Student: What surface of bacterial limonene-1,2-epoxide hydrolase does this 64-residue minibinder cover?

The target is MTKPLTPAETVRSFIQCFNQNRLEDALEYLAEDVFYHNIPLEPIVGREATRAFMAEFDLGNSLRAEWEILALATDGETVLTERIDKFYRAGGPREGIPLMGSFRVQDGKITVWRDYFDLTAFQNMVVLHTPRT

The starting design is GFTPEELDWLATLLFPIVPHMRRPLRKMEADGIPDDSPAIKKFRAQLEQIAEIAREVRRELAAQ

Predicted structure:
Amino acid sequence: MTKPLTPAETVRSFIQCFNQNRLEDALEYLAEDVFYHNIPLEPIVGREATRAFMAEFDLGNSLRAEWEILALATDGETVLTERIDKFYRAGGPREGIPLMGSFRVQDGKITVWRDYFDLTAFQNMVVLHTPRT
Amino acid sequence: GFTPEELDWLATLLFPIVPHMRRPLRKMEADGIPDDSPAIKKFRAQLEQIAEIAREVRRELAAQ
Repeated sequence: MTKPLTPAETVRSFIQCFNQNRLEDALEYLAEDVFYHNIPLEPIVGREATRAFMAEFDLGNSLRAEWEILALATDGETVLTERIDKFYRAGGPREGIPLMGSFRVQDGKITVWRDYFDLTAFQNMVVLHTPRT
Repeated sequence: GFTPEELDWLATLLFPIVPHMRRPLRKMEADGIPDDSPAIKKFRAQLEQIAEIAREVRRELAAQ
């Protein structure tokens, strides 16, 4: 049995799982009924729906993450992160986008996860890895 | 044209985005948000831009 993590420690550990390509370990930090929202897209409810969404991008297999926390602040159960989120394939370029994340952590589980970012910035990141006009 | 690796990268990251944008657009329309609102106009422009790239990628994949 490990001691209880603070909300900040929970979020840092959650992000570190992605950075270590340990998707299943990351998903265990999510509440079963987590509300997951990439603000430019539709929200997703549930750990299993979140797993399916990430599988659409092959995250945790061929697609890898390098998410860097630039700043973190807490207010009770709420954790706010400023990040640069990079996505890459082995041997490929590692470009990322800036974003702000908001998390609610209850009983060591993430119950709400919102990522605020510019969808055009994400599109540009993807296109920059593919040389085109 | 795109290399196979470039096509796979584009497909992996862009193809899932289209339906995840189209569904909330349909909901905004069903909720009666006006077509000329700045939020809907911007959202449609972004969706069409991404969808056009996705169509081009699909055409190149089919040609292989």

Tutor: It covers a hydrophobic patch formed by target L41, F57, L63, F122 and V126, bordered by charged E42, E56 and R89. The binder's first helix makes most of the contacts, while its second meets target L119, T120 and Q123. All structures and binding effects here are computed, not measured.

Student: The first round combines H20Y and I50L. In the first helix, H20 touches target L41 and F53 and hydrogen-bonds to E42 and E56. In the second, I50 rests on target L119 and Q123. What happens?

Tutor: The pair is predicted to weaken binding, and the model cannot place the binder reliably. Tyrosine may be too long to reproduce histidine's hydrogen bonds, but this round does not separate the mutations.

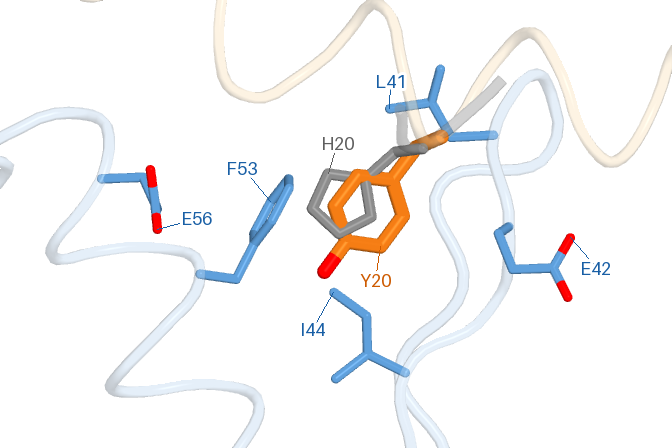
H20Y near target L41, E42, F53 and E56, with the old side chain gray, the new one orange and target residues blue. Only one of the repeated predictions is pictured each time, with dashes for its possible hydrogen bonds; the description keeps to bonds found in a majority of the models.

Student: What about W9Q with P24R, both in the first helix? W9 lies against target L63, Y88, R89 and H129 and hydrogen-bonds to the V126 backbone. Binder P24 touches target E42.

Tutor: This is a poorer predicted binder than the start, with no dependable pose. Glutamine probably cannot replace tryptophan's broad ring, though the arginine could also contribute.

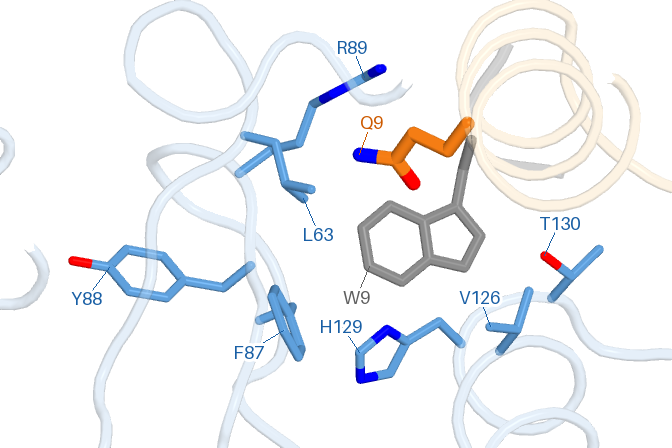
W9Q laid onto the earlier pose, among target L63, Y88, R89 and V126.

Student: And R23P? This first-helix arginine touches target E42 and forms a salt bridge with it.

Tutor: The modelled interface improves greatly, making this the best design so far. P23 still touches target E42 without the salt bridge. Binder L10, H20 and P24 gain packing against target V126, E56 and L41, respectively. Proline's constrained backbone may shape this stretch so that its neighbours sit better.

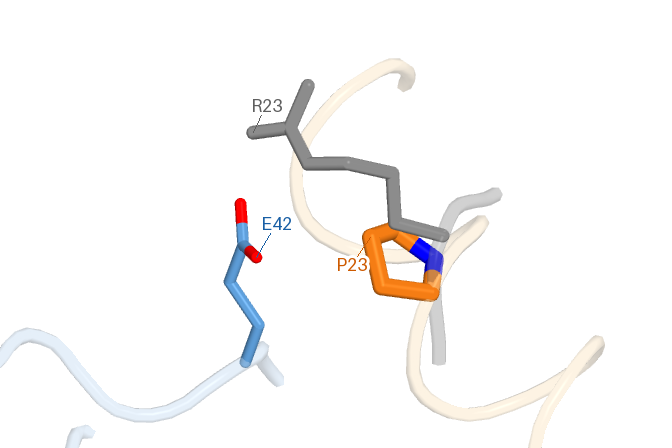
R23P beside target E42.

Student: With P23 carried forward, what does P24K do? P24 now rests against target L41 and E42.

Tutor: Predicted binding is much weaker, and the binder's placement becomes uncertain. Lysine might seem suited to a nearby glutamate, but a compact side chain probably matters more here than charge.

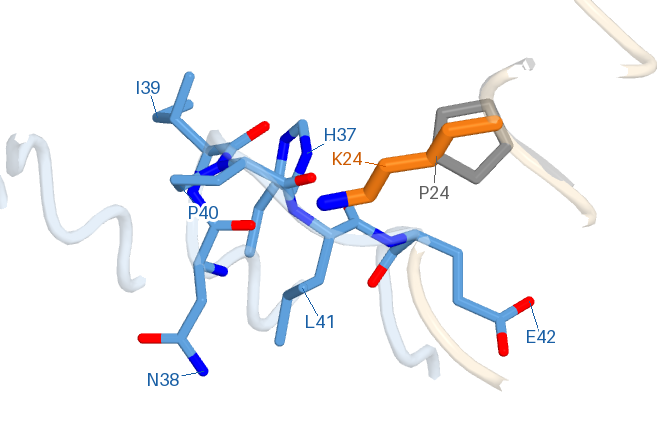
P24K laid onto the earlier pose, near target P40, L41 and E42.

Student: How does P23Q fare, replacing the proline that touches target E42?

Tutor: The modelled interface deteriorates sharply. Glutamine keeps that contact, but binder H20 loses its hydrogen bonds to target E42, and binder I17 loses target F57. This suggests that P23 works through local shape more than direct contact.

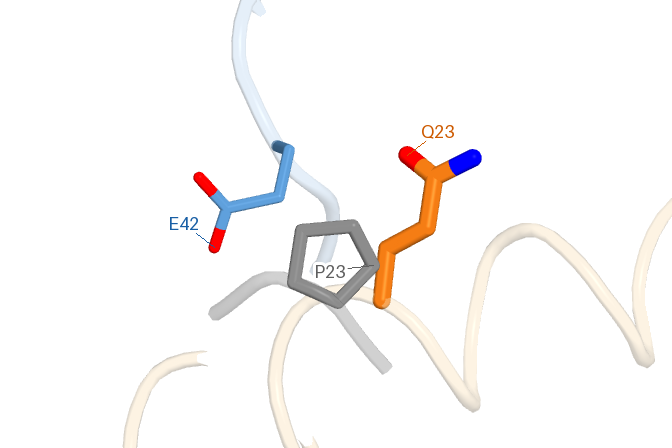
P23Q next to target E42.

Student: I50E changes the second-helix isoleucine lying on target L119 and Q123. What follows?

Tutor: The design is far less likely to bind, by the model, and has no reliable pose. A likely cost is putting a charge against the nonpolar target L119.

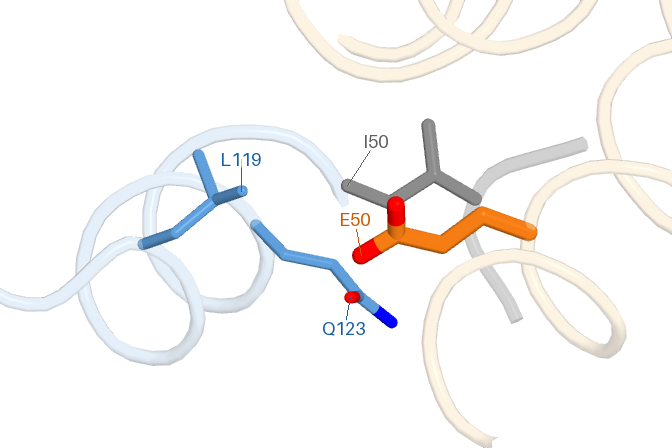
I50E laid onto the earlier pose, facing target L119 and Q123.

Student: What of E6S with L14I, in the first helix? E6 contacts target T130 and P131, while binder L14 contacts target V126.

Tutor: Together they are predicted to weaken binding greatly. S6 only grazes its former partners, I14 retains target V126, and binder H20 loses packing against target E42. Serine may be too short, or isoleucine's branching may disturb the helix; either could be responsible.

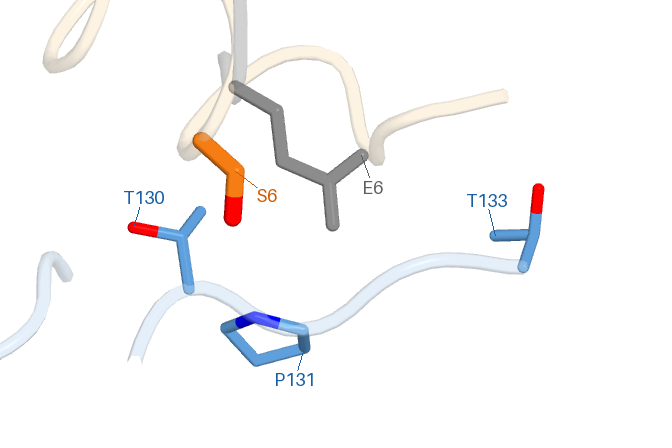
E6S near target T130, P131 and T133.

Student: And P16E? That proline sits within the first helix, against target E56 and F57.

Tutor: It gives a much poorer predicted binder, which the model cannot position with confidence. Glutamate could repel target E56 while giving up proline's nonpolar contact with the F57 ring.

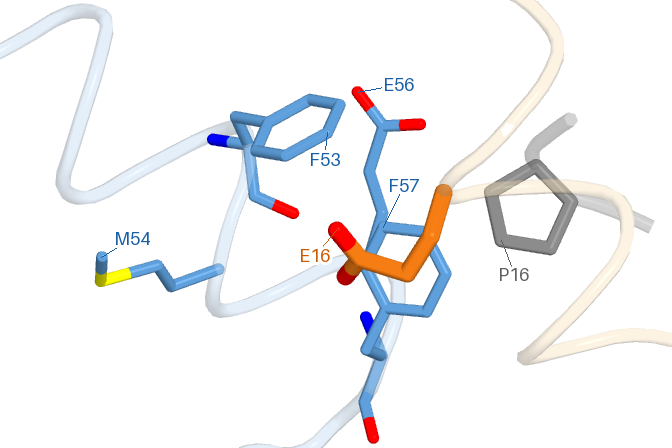
P16E laid onto the earlier pose, by target F53, E56 and F57.

Student: In the second helix, Q46 touches target L119 and hydrogen-bonds to T120. What does Q46Y do?

Tutor: Predicted binding is far weaker. Without a trustworthy pose, I can only suggest that the rigid ring is too bulky here. The best design so far still carries just R23P.

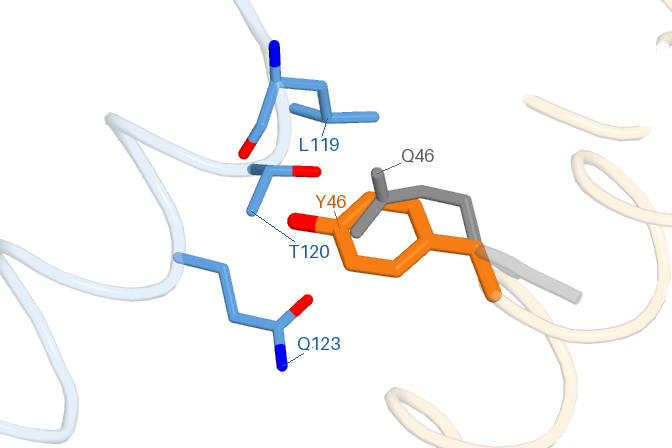
Q46Y laid onto the earlier pose, near target L119, T120 and Q123.

Student: How about E6Q, at the glutamate beside target T130 and P131?

Tutor: It is predicted to strengthen binding and is kept. Q6 touches target T130 and hydrogen-bonds to the backbones of H129 and P131. Binder G1 gains a backbone hydrogen bond to target T133, although binder L10 loses target V126 and V127. Unlike glutamate, the glutamine side chain can donate hydrogen bonds, which plausibly suits this loop.

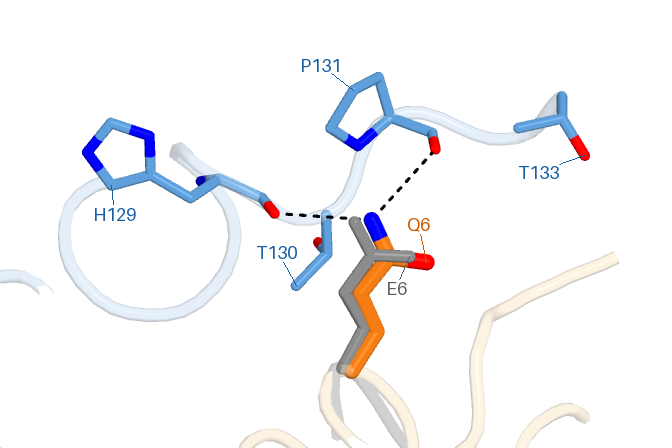
E6Q alongside target H129, T130, P131 and T133.

Student: I17M changes a first-helix residue that meets target L41, F57 and F122. How does it compare?

Tutor: This is a better predicted binder, so M17 is carried forward. It touches the same residues, and its flexible chain may fit among them more comfortably. Binder D8, L10 and T12 gain packing against target R89, V126 and L63, respectively. Meanwhile, binder T12 leaves target F57, and target E42 loses its contact with binder P23 and a hydrogen bond to binder H20.

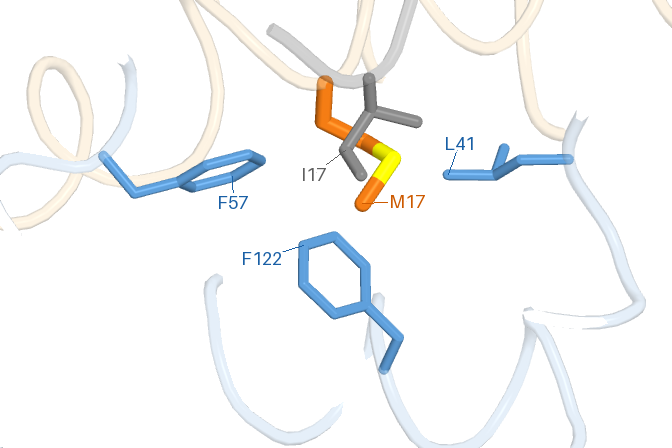
I17M among target L41, F57 and F122.

Student: What happens with Q46T and I50L together? Q46 contacts target L119 and T120, while binder I50 now touches only target Q123.

Tutor: The modelled interface improves, and both join the best design so far. T46 rests on target Q123, and binder L50 reaches target F122 as well as Q123. The pair may seat the second helix more snugly.

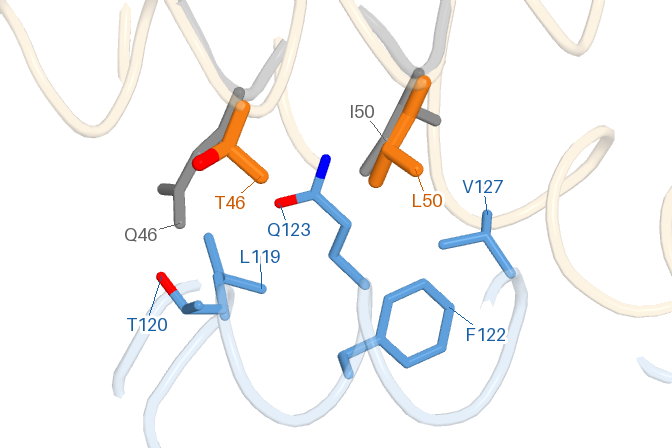
Q46T and I50L opposite target L119, T120, F122 and Q123.

Student: What if L50I restores isoleucine where leucine touches target F122 and Q123?

Tutor: Predicted binding is about the same, so L50 stays. Isoleucine keeps only target Q123. The extra contact therefore seems dispensable, pointing to Q46T as the main source of the previous gain.

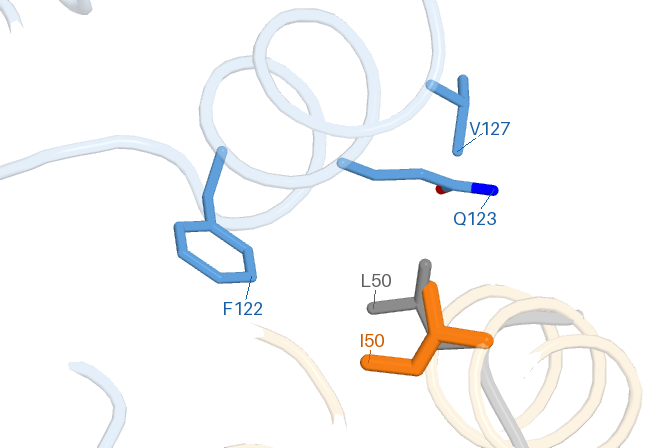
L50I near target F122, Q123 and V127.

Student: And M17F, where methionine lies among target L41, F57 and F122?

Tutor: By the model, this design is much less likely to bind, and no convincing pose emerges. The site accepts isoleucine and favors methionine, so a rigid aromatic ring is probably the wrong shape despite being hydrophobic.

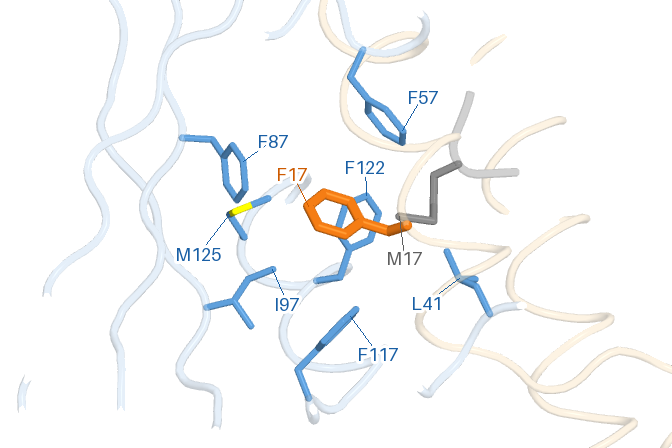
M17F laid onto the earlier pose, amid target L41, F57, F117 and F122.

Student: D8I and P24I sit toward opposite ends of the first helix. D8 forms a salt bridge with target R89, and binder P24 touches target L41. What is the result?

Tutor: The modelled interface deteriorates greatly. Neither isoleucine keeps a consistent target contact, and binder T12 loses its hydrogen bond to target R89. Losing the polar grip on that arginine may be costly, but the branched residue at binder position 24 could matter too.

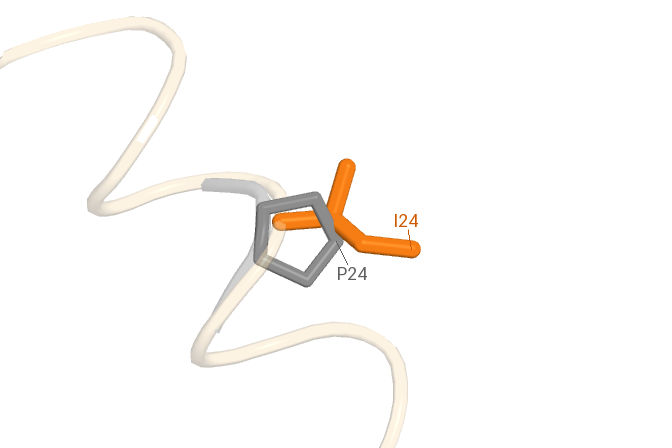
P24I with the old binder laid onto the new pose, and no target residue close enough to draw.

Student: What does P24A do to that proline's place against target L41?

Tutor: Predicted binding is essentially unchanged, and P24 is retained. Alanine still touches target L41, while binder L10, K27 and K42 gain contacts with target V126, E42 and T120, respectively. Small size, more than proline itself, seems to suit this position.

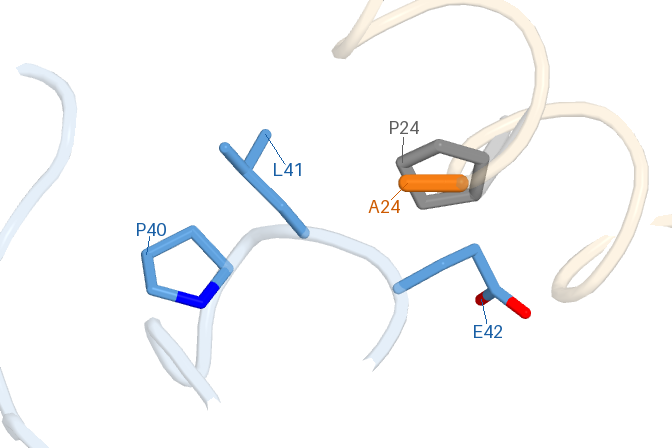
P24A beside target P40, L41 and E42.

Student: Which design ranks best overall?

Tutor: The one carrying E6Q, I17M, R23P, Q46T and I50L. It is a far better predicted binder than the start, with a confidently modelled interface.

Its sequence is GFTPEQLDWLATLLFPMVPHMRPPLRKMEADGIPDDSPAIKKFRATLEQLAEIAREVRRELAAQ

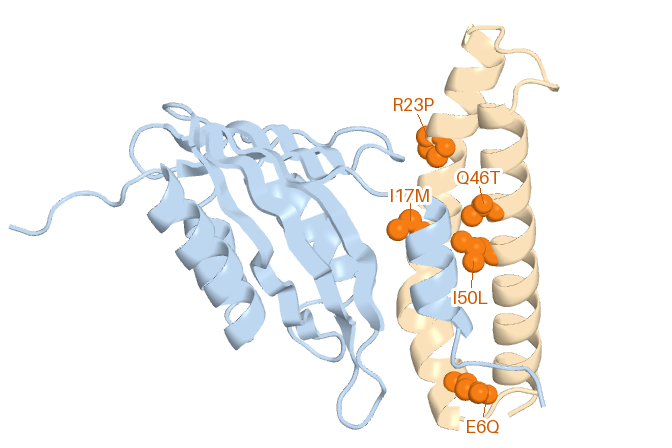
The whole final complex, with the target pale blue, the binder pale orange and side chains that differ from the start as orange spheres.

Student: So what does this target want from a binder?

Tutor: The predictions favor a largely nonpolar first-helix face, with binder W9, L13, P16 and M17 covering the hydrophobic patch. Polar partners surround it: binder D8 and T12 hold target R89, and binder H20 hydrogen-bonds to target E56. The case for binder D8, W9 and H20 rests on contacts and paired mutations, and for T12 and L13 on contacts alone.

Along the binder, they also favor glutamine at 6, flexible methionine at 17, proline at 23, compact proline or alanine at 24, small threonine at 46, and leucine or isoleucine at 50. They argue against glutamate at 16 or 50, aromatic bulk at 17 or 46, and long charged side chains at 23 or 24, even with an opposite charge nearby.